# Fitting a helical minibinder to an RNA 2',3'-cyclic phosphodiesterase

The chemical problem at this site was one of mixed character: exposed aromatic and aliphatic side chains lay among charges of both signs, so a binder had to cover the greasy patches without stranding the polar groups beside them. The target was an RNA 2',3'-cyclic phosphodiesterase from unclassified Candidatus Micrarchaeota, possibly one domain of the protein.

Target sequence: MMLFFAVELPDEVRERIFEAGRELEGKGISLVKKENLHITLKFIGEKSEHDAREIIKKASEISFESFSVRVVGVGAFPNERNARVIWVGAQADGLGELAHKIEEALEMEKEKFVGHITVARVKARVDLSEFFEKNKKAEFGEFLVNAFTLKKSTLSSQGALYENAGEFLREGKGRE

Starting binder, 63 residues: MSDDEIIKLLKELIKTLDPSGFDILEDKMPKYYASGDKELFNIFFSLYNEFLDKEFDKYKKKR

Backbone model:
């Protein structure tokens, strides 16, 4: 099973991001489904059910304090004039700290954390300078994080299907 | 997983149009961009472009 850790977005934030992306429809751009919007904390990879249960056990021992995430700004890869991927920023020191706790608990290599949400994919070179100018000060919301999830990615006829393989509350070990 | 192991996995996911390839690419690309690792960014972005092109061609056939 293909696994990654994520923070889920509240419906209000999903809706605001999706609404901002609607002006991009019909320009050779594929929007990420509203229900699939998320903040990746750490990609894990392909794991057996046994290894997934061990990962869940280790992750349930992580203790963290609740923190707010500010969802603000837009960006593109490789750049705004030649965009192939469009993302929204997710700002909080707590996101990077949580990602590093996951890395430590699973004895994974430490990576620089970048809080982001992928919102659209672009077929060909498109100049989106006007979109970025319009949205450079856009705020998509602020929300409290008190849990993170282990996601299972599955291939479906409709694209990626994400299922929750585990949920981890800010209390950590007190529930084991 | 090493970067080499991830690249091998991505190549297989691209062949099968498995959307898990986007999960990997979209996790790694911001990190390489922010760290200034131009070599890894270019390698992964090349794979990203290949995957995007194939995904779009699949949609084109389906209309």
């Amino acid at each position: 099973m293909m696994l990654f850790f994520a923070v889920e977005l509240p419906d209000e934030v999903r809706e605001r991001i999706f609404e901002a992306g609607r002006e991009l429809e019909g320009k050779g751009i594929s929007l990420v489904k509203k229900e699939n919007l998320h903040i990746t904390l750490k990609f894990i990879g392909e794991k057996s059910e046994h290894d997934a249960r061990e990962i869940i056990k280790k992750a349930s021992e992580i203790s963290f304090e609740s923190f707010s995430v500010r969802v603000v700004g837009v960006g593109a890869f490789p750049n705004e004039r030649n965009a192939r991927v469009i993302w929204v920023g997710a700002q909080a020191d707590g996101l990077g700290e949580l990602a590093h706790k996951i890395e430590e608990a699973l004895e994974m290599e430490k990576e620089k954390f970048v809080g982001h949400i992928t919102v659209a994919r672009v077929k060909a070179r498109v100049d989106l300078s006007e979109f970025f100018e319009k949205n450079k000060k856009a705020e998509f919301g602020e929300f409290l994080v008190n849990a993170f999830t282990l996601k299972k990615s599955t291939l479906s006829s409709q694209g990626a299907l994400y299922e929750n393989a585990g949920e981890f509350l800010r209390e950590g070990k007190g529930r084991e | 997983m090493s970067d080499d192991e991830i690249i091998k996995l991505l190549k297989e996911l691209i062949k099968t149009l498995d959307p898990s390839g986007f999960d990997i690419l979209e996790d790694k690309m911001p990190k390489y961009y922010a760290s200034g690792d131009k070599e890894l960014f270019n390698i992964f972005f090349s794979l990203y472009n290949e995957f995007l092109d194939k995904e779009f061609d699949k949609y084109k056939k389906k209309r």

The binder's second helix ran along the site, meeting the target's Phe43, Phe77, Glu111 and Arg121, while its third helix reached Arg84 and Lys123. Every structure and binding outcome here was computed, and none was measured. Each trial was compared with the reference, the best design up to that point.

## Trial 1: K31Y and F45G

Together, K31Y and F45G were predicted to weaken binding greatly. Binder Lys31 had formed a salt bridge with target Glu111, though close to the like charge of Lys42, and binder Phe45 had rested against target Pro78 and Arg84. The variant could not be placed reliably. Glycine removes a ring and tends to destabilize helices, but either mutation could have been responsible.

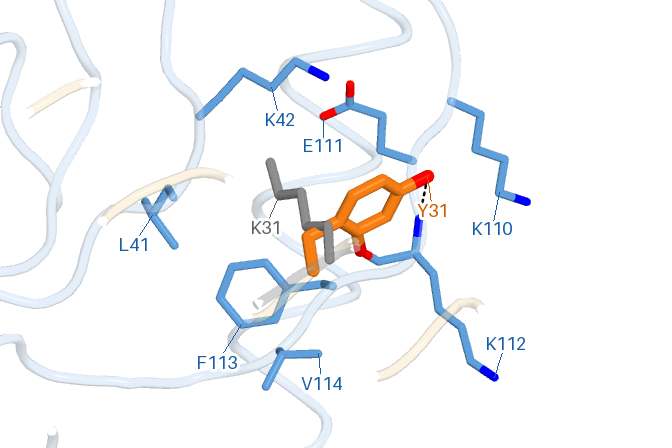
K31Y near target Lys42, Glu111 and Lys112, with the old side chain gray, the new one orange and target residues blue. Throughout, dashed lines are the polar contacts of just the one model drawn; the text counts only contacts that most of the models share.

## Trial 2: N49K

Introduced into the third helix, N49K lowered the predicted affinity. Binder Asn49 had hydrogen-bonded to target Arg84, whereas lysine hardly reached it, plausibly because the two positive charges repelled. A new salt bridge from binder Glu55 to target Lys123 did not make up the difference.

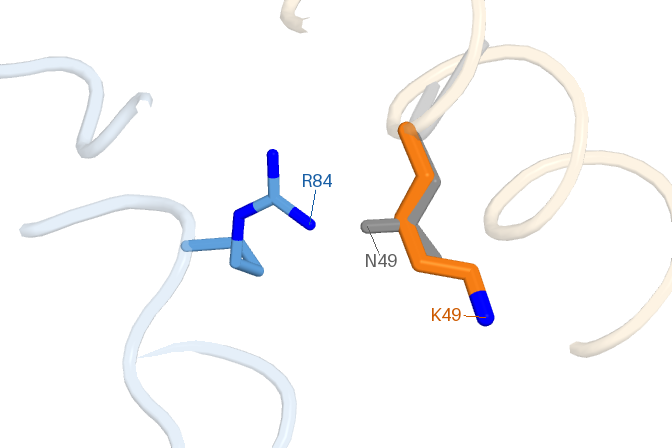
N49K beside target Arg84.

## Trial 3: D27Y

The computed verdict on D27Y was beneficial. Binder Asp27 had touched target Thr40 and Phe43 while holding its negative charge near Glu111. Tyrosine kept both contacts, extended to Lys42 and Glu111, and hydrogen-bonded to the latter, apparently trading repulsion for a polar partnership and more covered surface. Elsewhere, binder Glu26 gained a hydrogen bond to target Thr118, and binder Glu55 paired with target Lys123. This variant became the reference.

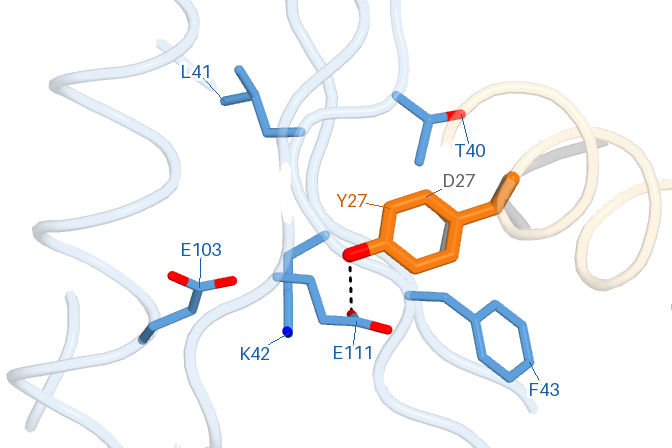
D27Y among target Thr40, Lys42, Phe43 and Glu111.

## Trial 4: P30D

The P30D variant was modelled as a far worse binder than the reference. Binder Pro30 had nestled among target Phe77, Val114 and His116; with aspartate, no dependable binding arrangement emerged. Stripping water from a carboxylate in such a largely nonpolar niche was probably too costly.

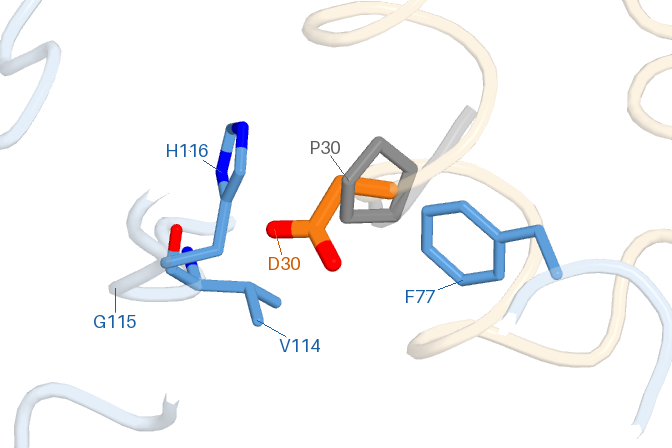
P30D near target Phe77, Val114 and His116.

## Trial 5: S35E and N49E

With S35E and N49E, predicted binding improved. Binder Ser35 had only grazed target Lys112, and glutamate now lay against it. At binder position 49, the hydrogen bond to target Arg84 gave way to a salt bridge with side-chain packing, although binder Tyr48 lost its contact with that arginine. Both acids faced basic residues, but their contributions could not be separated. Both joined D27Y in the new reference.

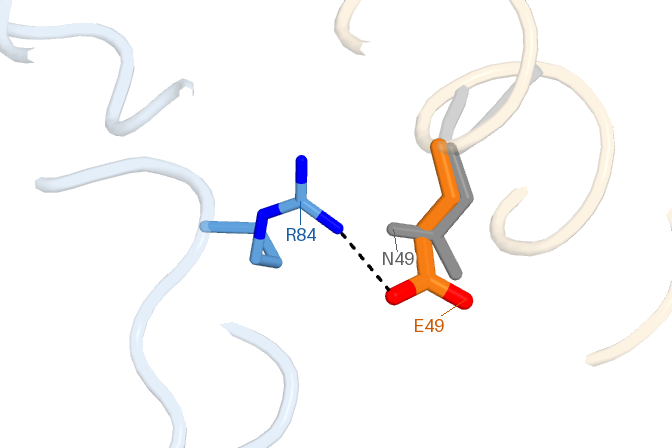
N49E beside target Arg84.

## Trial 6: E49F

Given E49F, the binder was expected to hold the target far less well. Phenylalanine still touched target Arg84 but could not form a salt bridge, and binder Asp53 lost its own bridge to that residue. Binder Met29 and Phe45 also left target Phe77. Taken with the asparagine, lysine and glutamate variants, this suggested that Arg84 preferred an oxygen-bearing partner here.

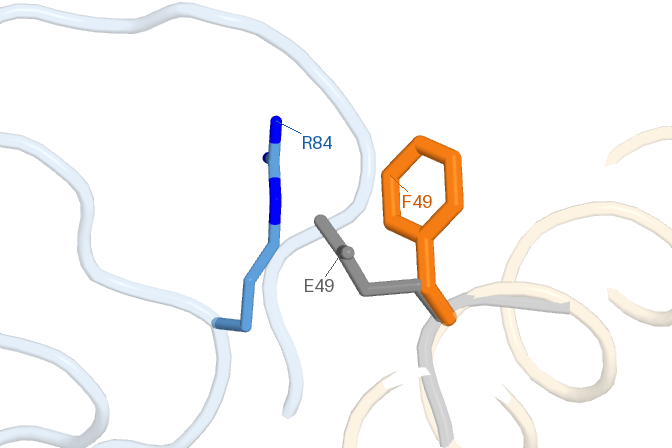
E49F beside target Arg84.

## Trial 7: D23N and E26S

D23N and E26S sharply weakened predicted binding. At binder position 23, asparagine kept the hydrogen bond to target Tyr162, lost the one to Ser153 and picked up Phe4. Binder Ser26 retained the backbone hydrogen bond to target His116 and hydrogen-bonded to Thr118, but gave up the salt bridge with Arg121. Two binder contacts with target Phe77 also disappeared. Two acids had gone at once, so neither could be singled out.

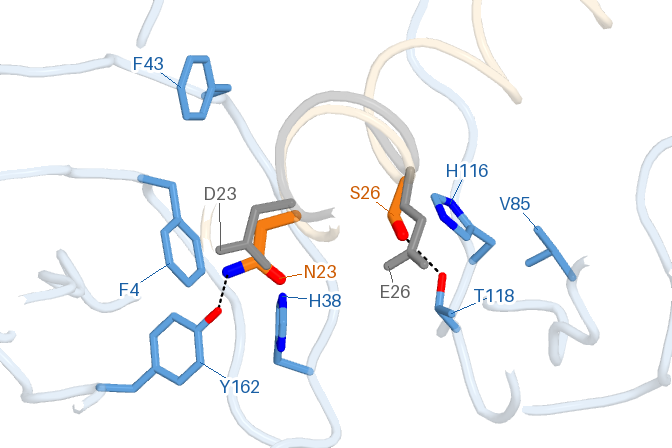
D23N and E26S near target Phe4, His116, Thr118 and Tyr162.

## Trial 8: L13M and P30V

Introduced together, L13M and P30V compromised the predicted affinity. Binder residue 13 only skimmed target Met2 before and after, and Val30 met the same three target residues as proline. Binder Asp23, however, exchanged target Ser153 and Tyr162 for Arg121, and binder Ser20 left target Met2. The helix may have sat differently, but the mutated residues' own contacts did not explain the loss.

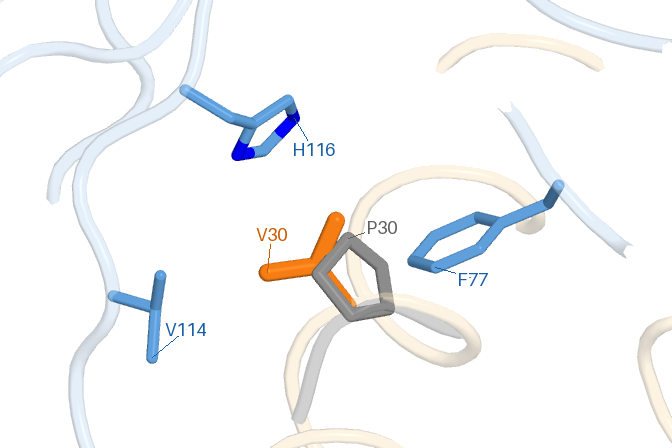
P30V near target Phe77, Val114 and His116.

## Trial 9: K31Y

K31Y on its own was computed to be detrimental. In this reference, binder Lys31 lay against target Glu111 without a salt bridge. Tyrosine kept that contact and added Lys112, while binder Glu35 lost its hold on that lysine. The ring may have crowded out its neighbor, and it also removed a positive charge near Glu111.

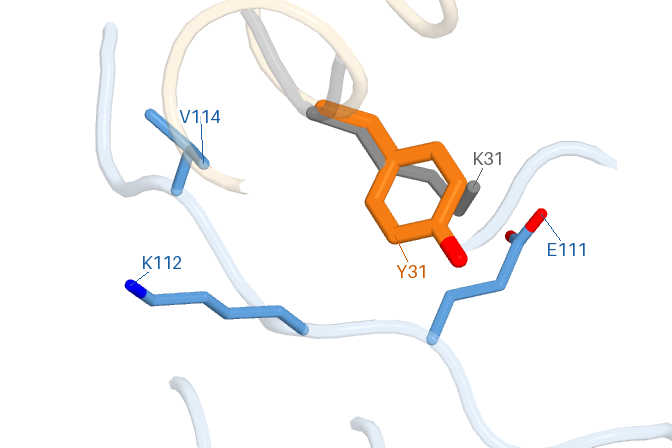
K31Y near target Glu111, Lys112 and Val114.

## Trial 10: M29L

The M29L variant was predicted to bind about as well as the reference. Leucine leaned on target Phe77 as methionine had, suggesting that either medium-sized hydrophobic side chain would serve. The reference kept Met29.

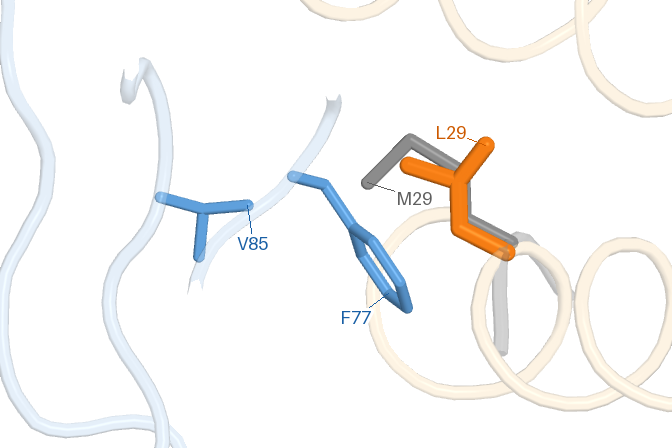
M29L near target Phe77 and Val85.

## Trial 11: P19V and S20I

With P19V and S20I, modelled binding weakened. Binder Pro19 had lain against target Leu155 and Ala160, and binder Ser20 against Met2. Valine shifted to Met2, and isoleucine found no lasting partner. Two β-branched residues may have fitted this end of the helix poorly, though neither was tested alone.

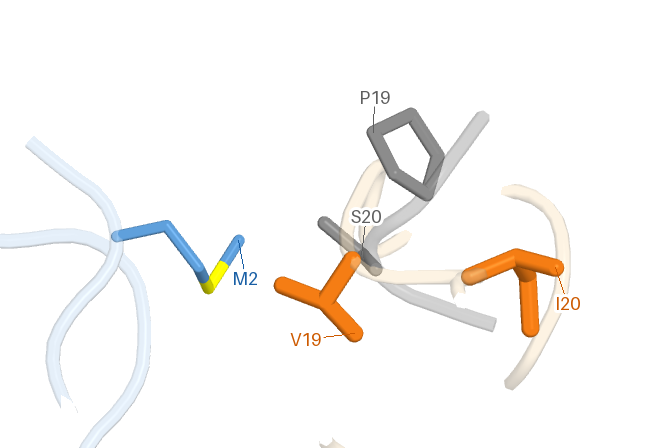
P19V and S20I near target Met2, with the old binder laid onto the new pose.

## Trial 12: S20T and E26D

A binder carrying S20T and E26D was expected to bind much worse. Binder Ser20 had touched target Met2, and binder Glu26 had engaged target His116, Thr118 and Arg121, but the variant yielded no trustworthy complex. Aspartate kept the charge with less reach, which may have mattered, as may the added branch on threonine.

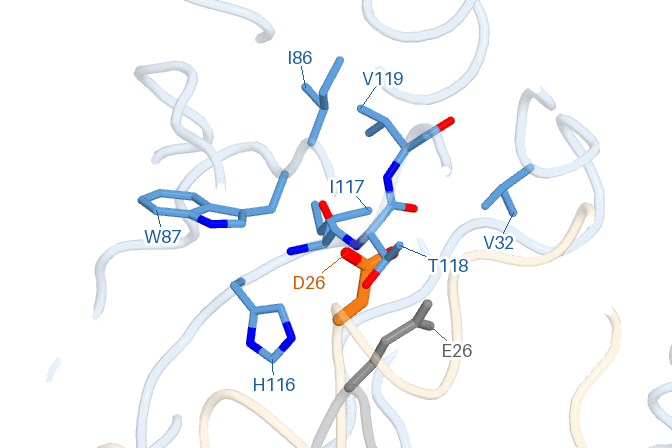
E26D near target His116 and Thr118, with the variant laid onto the earlier design's pose.

## Trial 13: K31D and Y33W

The effect of K31D and Y33W on predicted binding was a large loss. Binder Lys31 had contacted target Glu111, and binder Tyr33 target Phe77; their replacements left the binder's position uncertain. An acid beside Glu111 and a bulkier ring beside Phe77 were both plausible causes.

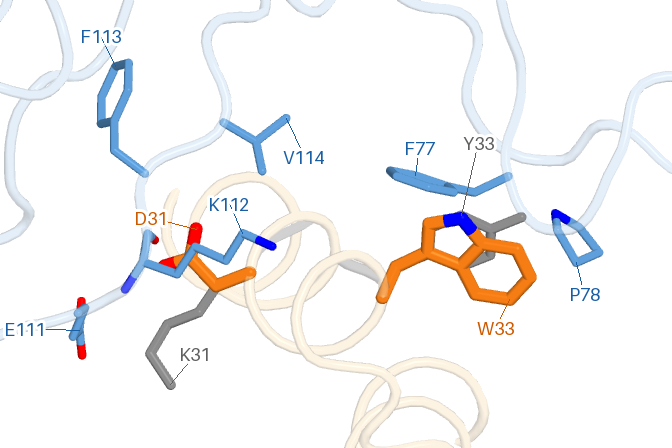
K31D and Y33W near target Phe77, Pro78 and Glu111.

## Trial 14: D23E

D23E left the predicted affinity roughly conserved. The longer acid gave up hydrogen bonds to target Ser153 and Tyr162, formed new ones to His38 and Thr40, and touched Phe4. One set of polar partners seemed to substitute for another, and the reference kept Asp23.

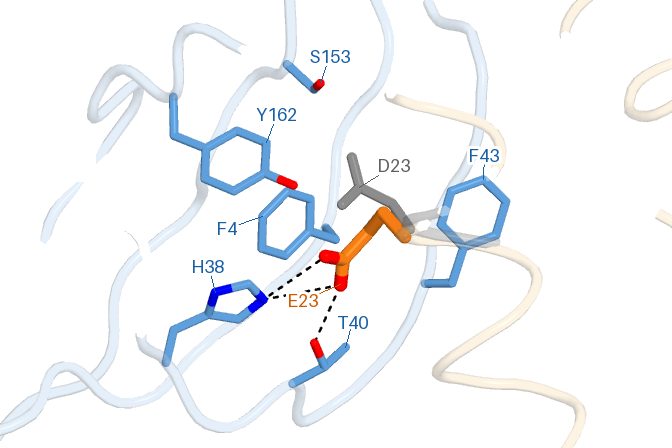
D23E among target Phe4, His38, Thr40, Ser153 and Tyr162.

## Trial 15: E26A and E55D

The computed verdict on E26A with E55D was strongly detrimental. Binder Ala26 kept only the backbone hydrogen bond to target His116, losing Thr118 and Arg121, while binder Asp55 no longer held target Lys123. Two salt bridges vanished, as did two contacts with target Phe77. All three variants that shortened Glu26 had fared much worse, which implicated it, though each carried a second mutation.

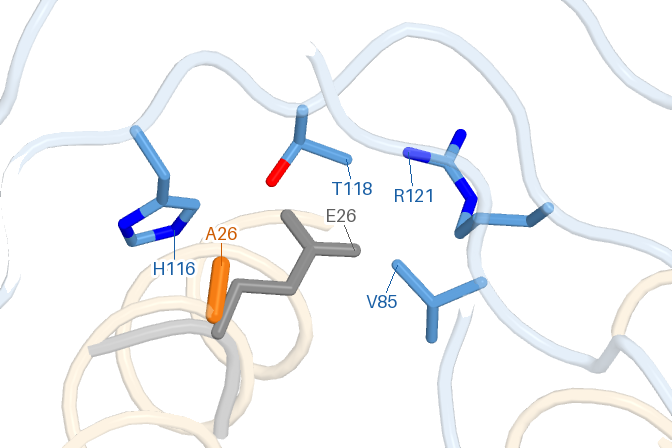
E26A near target Val85, His116, Thr118 and Arg121.

## Trial 16: K28M and F45L

The K28M and F45L variant was modelled as about the equal of the reference. Binder residue 28 lost its salt bridge with target Glu111, and binder Leu45 kept target Pro78 but not Phe77 or Arg84. Binder Tyr48 regained Arg84, perhaps compensating in part. Neither mutation was carried forward.

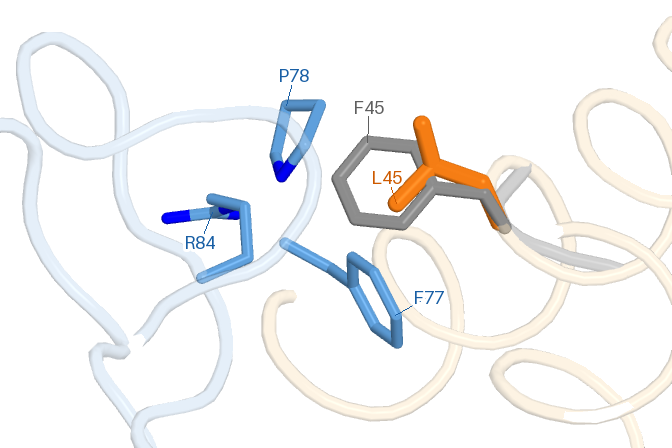
F45L near target Phe77, Pro78 and Arg84.

## What the target wants

The best design carried D27Y, S35E and N49E. It was predicted to bind far better than the starting binder, with a confidently modelled interface.

Final binder: MSDDEIIKLLKELIKTLDPSGFDILEYKMPKYYAEGDKELFNIFFSLYEEFLDKEFDKYKKKR

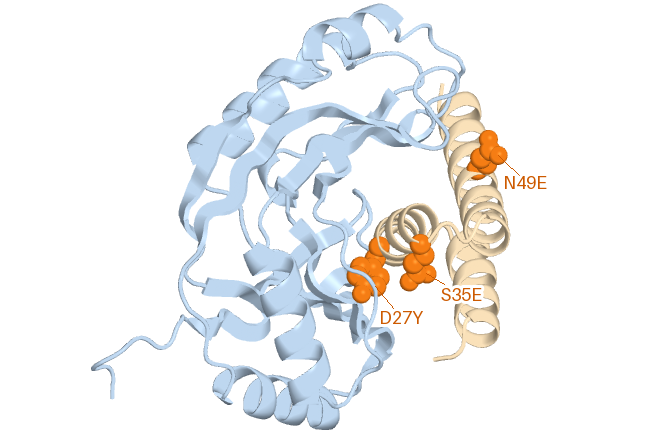
The final complex, target pale blue and binder pale orange, with side chains that differ from the start as orange spheres.

The predictions favored a nonpolar center, with binder Pro30 set among target Phe77, Val114 and His116, and hydrophobic side chains at binder positions 29, 33, 41 and 45 around Phe77. Leucine was tolerated at 29, and at 45 alongside K28M. At binder position 27 they favored tyrosine, covering target Phe43 and hydrogen-bonding to Glu111.

Around that center, they favored long acids facing the target's bases, most clearly binder Glu49 at Arg84. Paired mutations pointed less firmly to binder Glu26 at Arg121, Glu35 at Lys112 and Glu55 at Lys123. Either acid served at binder position 23, and lysine remained the preferred residue at 31.

The predictions argued against aspartate at binder position 30, lysine or phenylalanine at 49, and tyrosine at 31. More tentatively, they discouraged shortening Glu26 or putting β-branched residues at 19 and 20.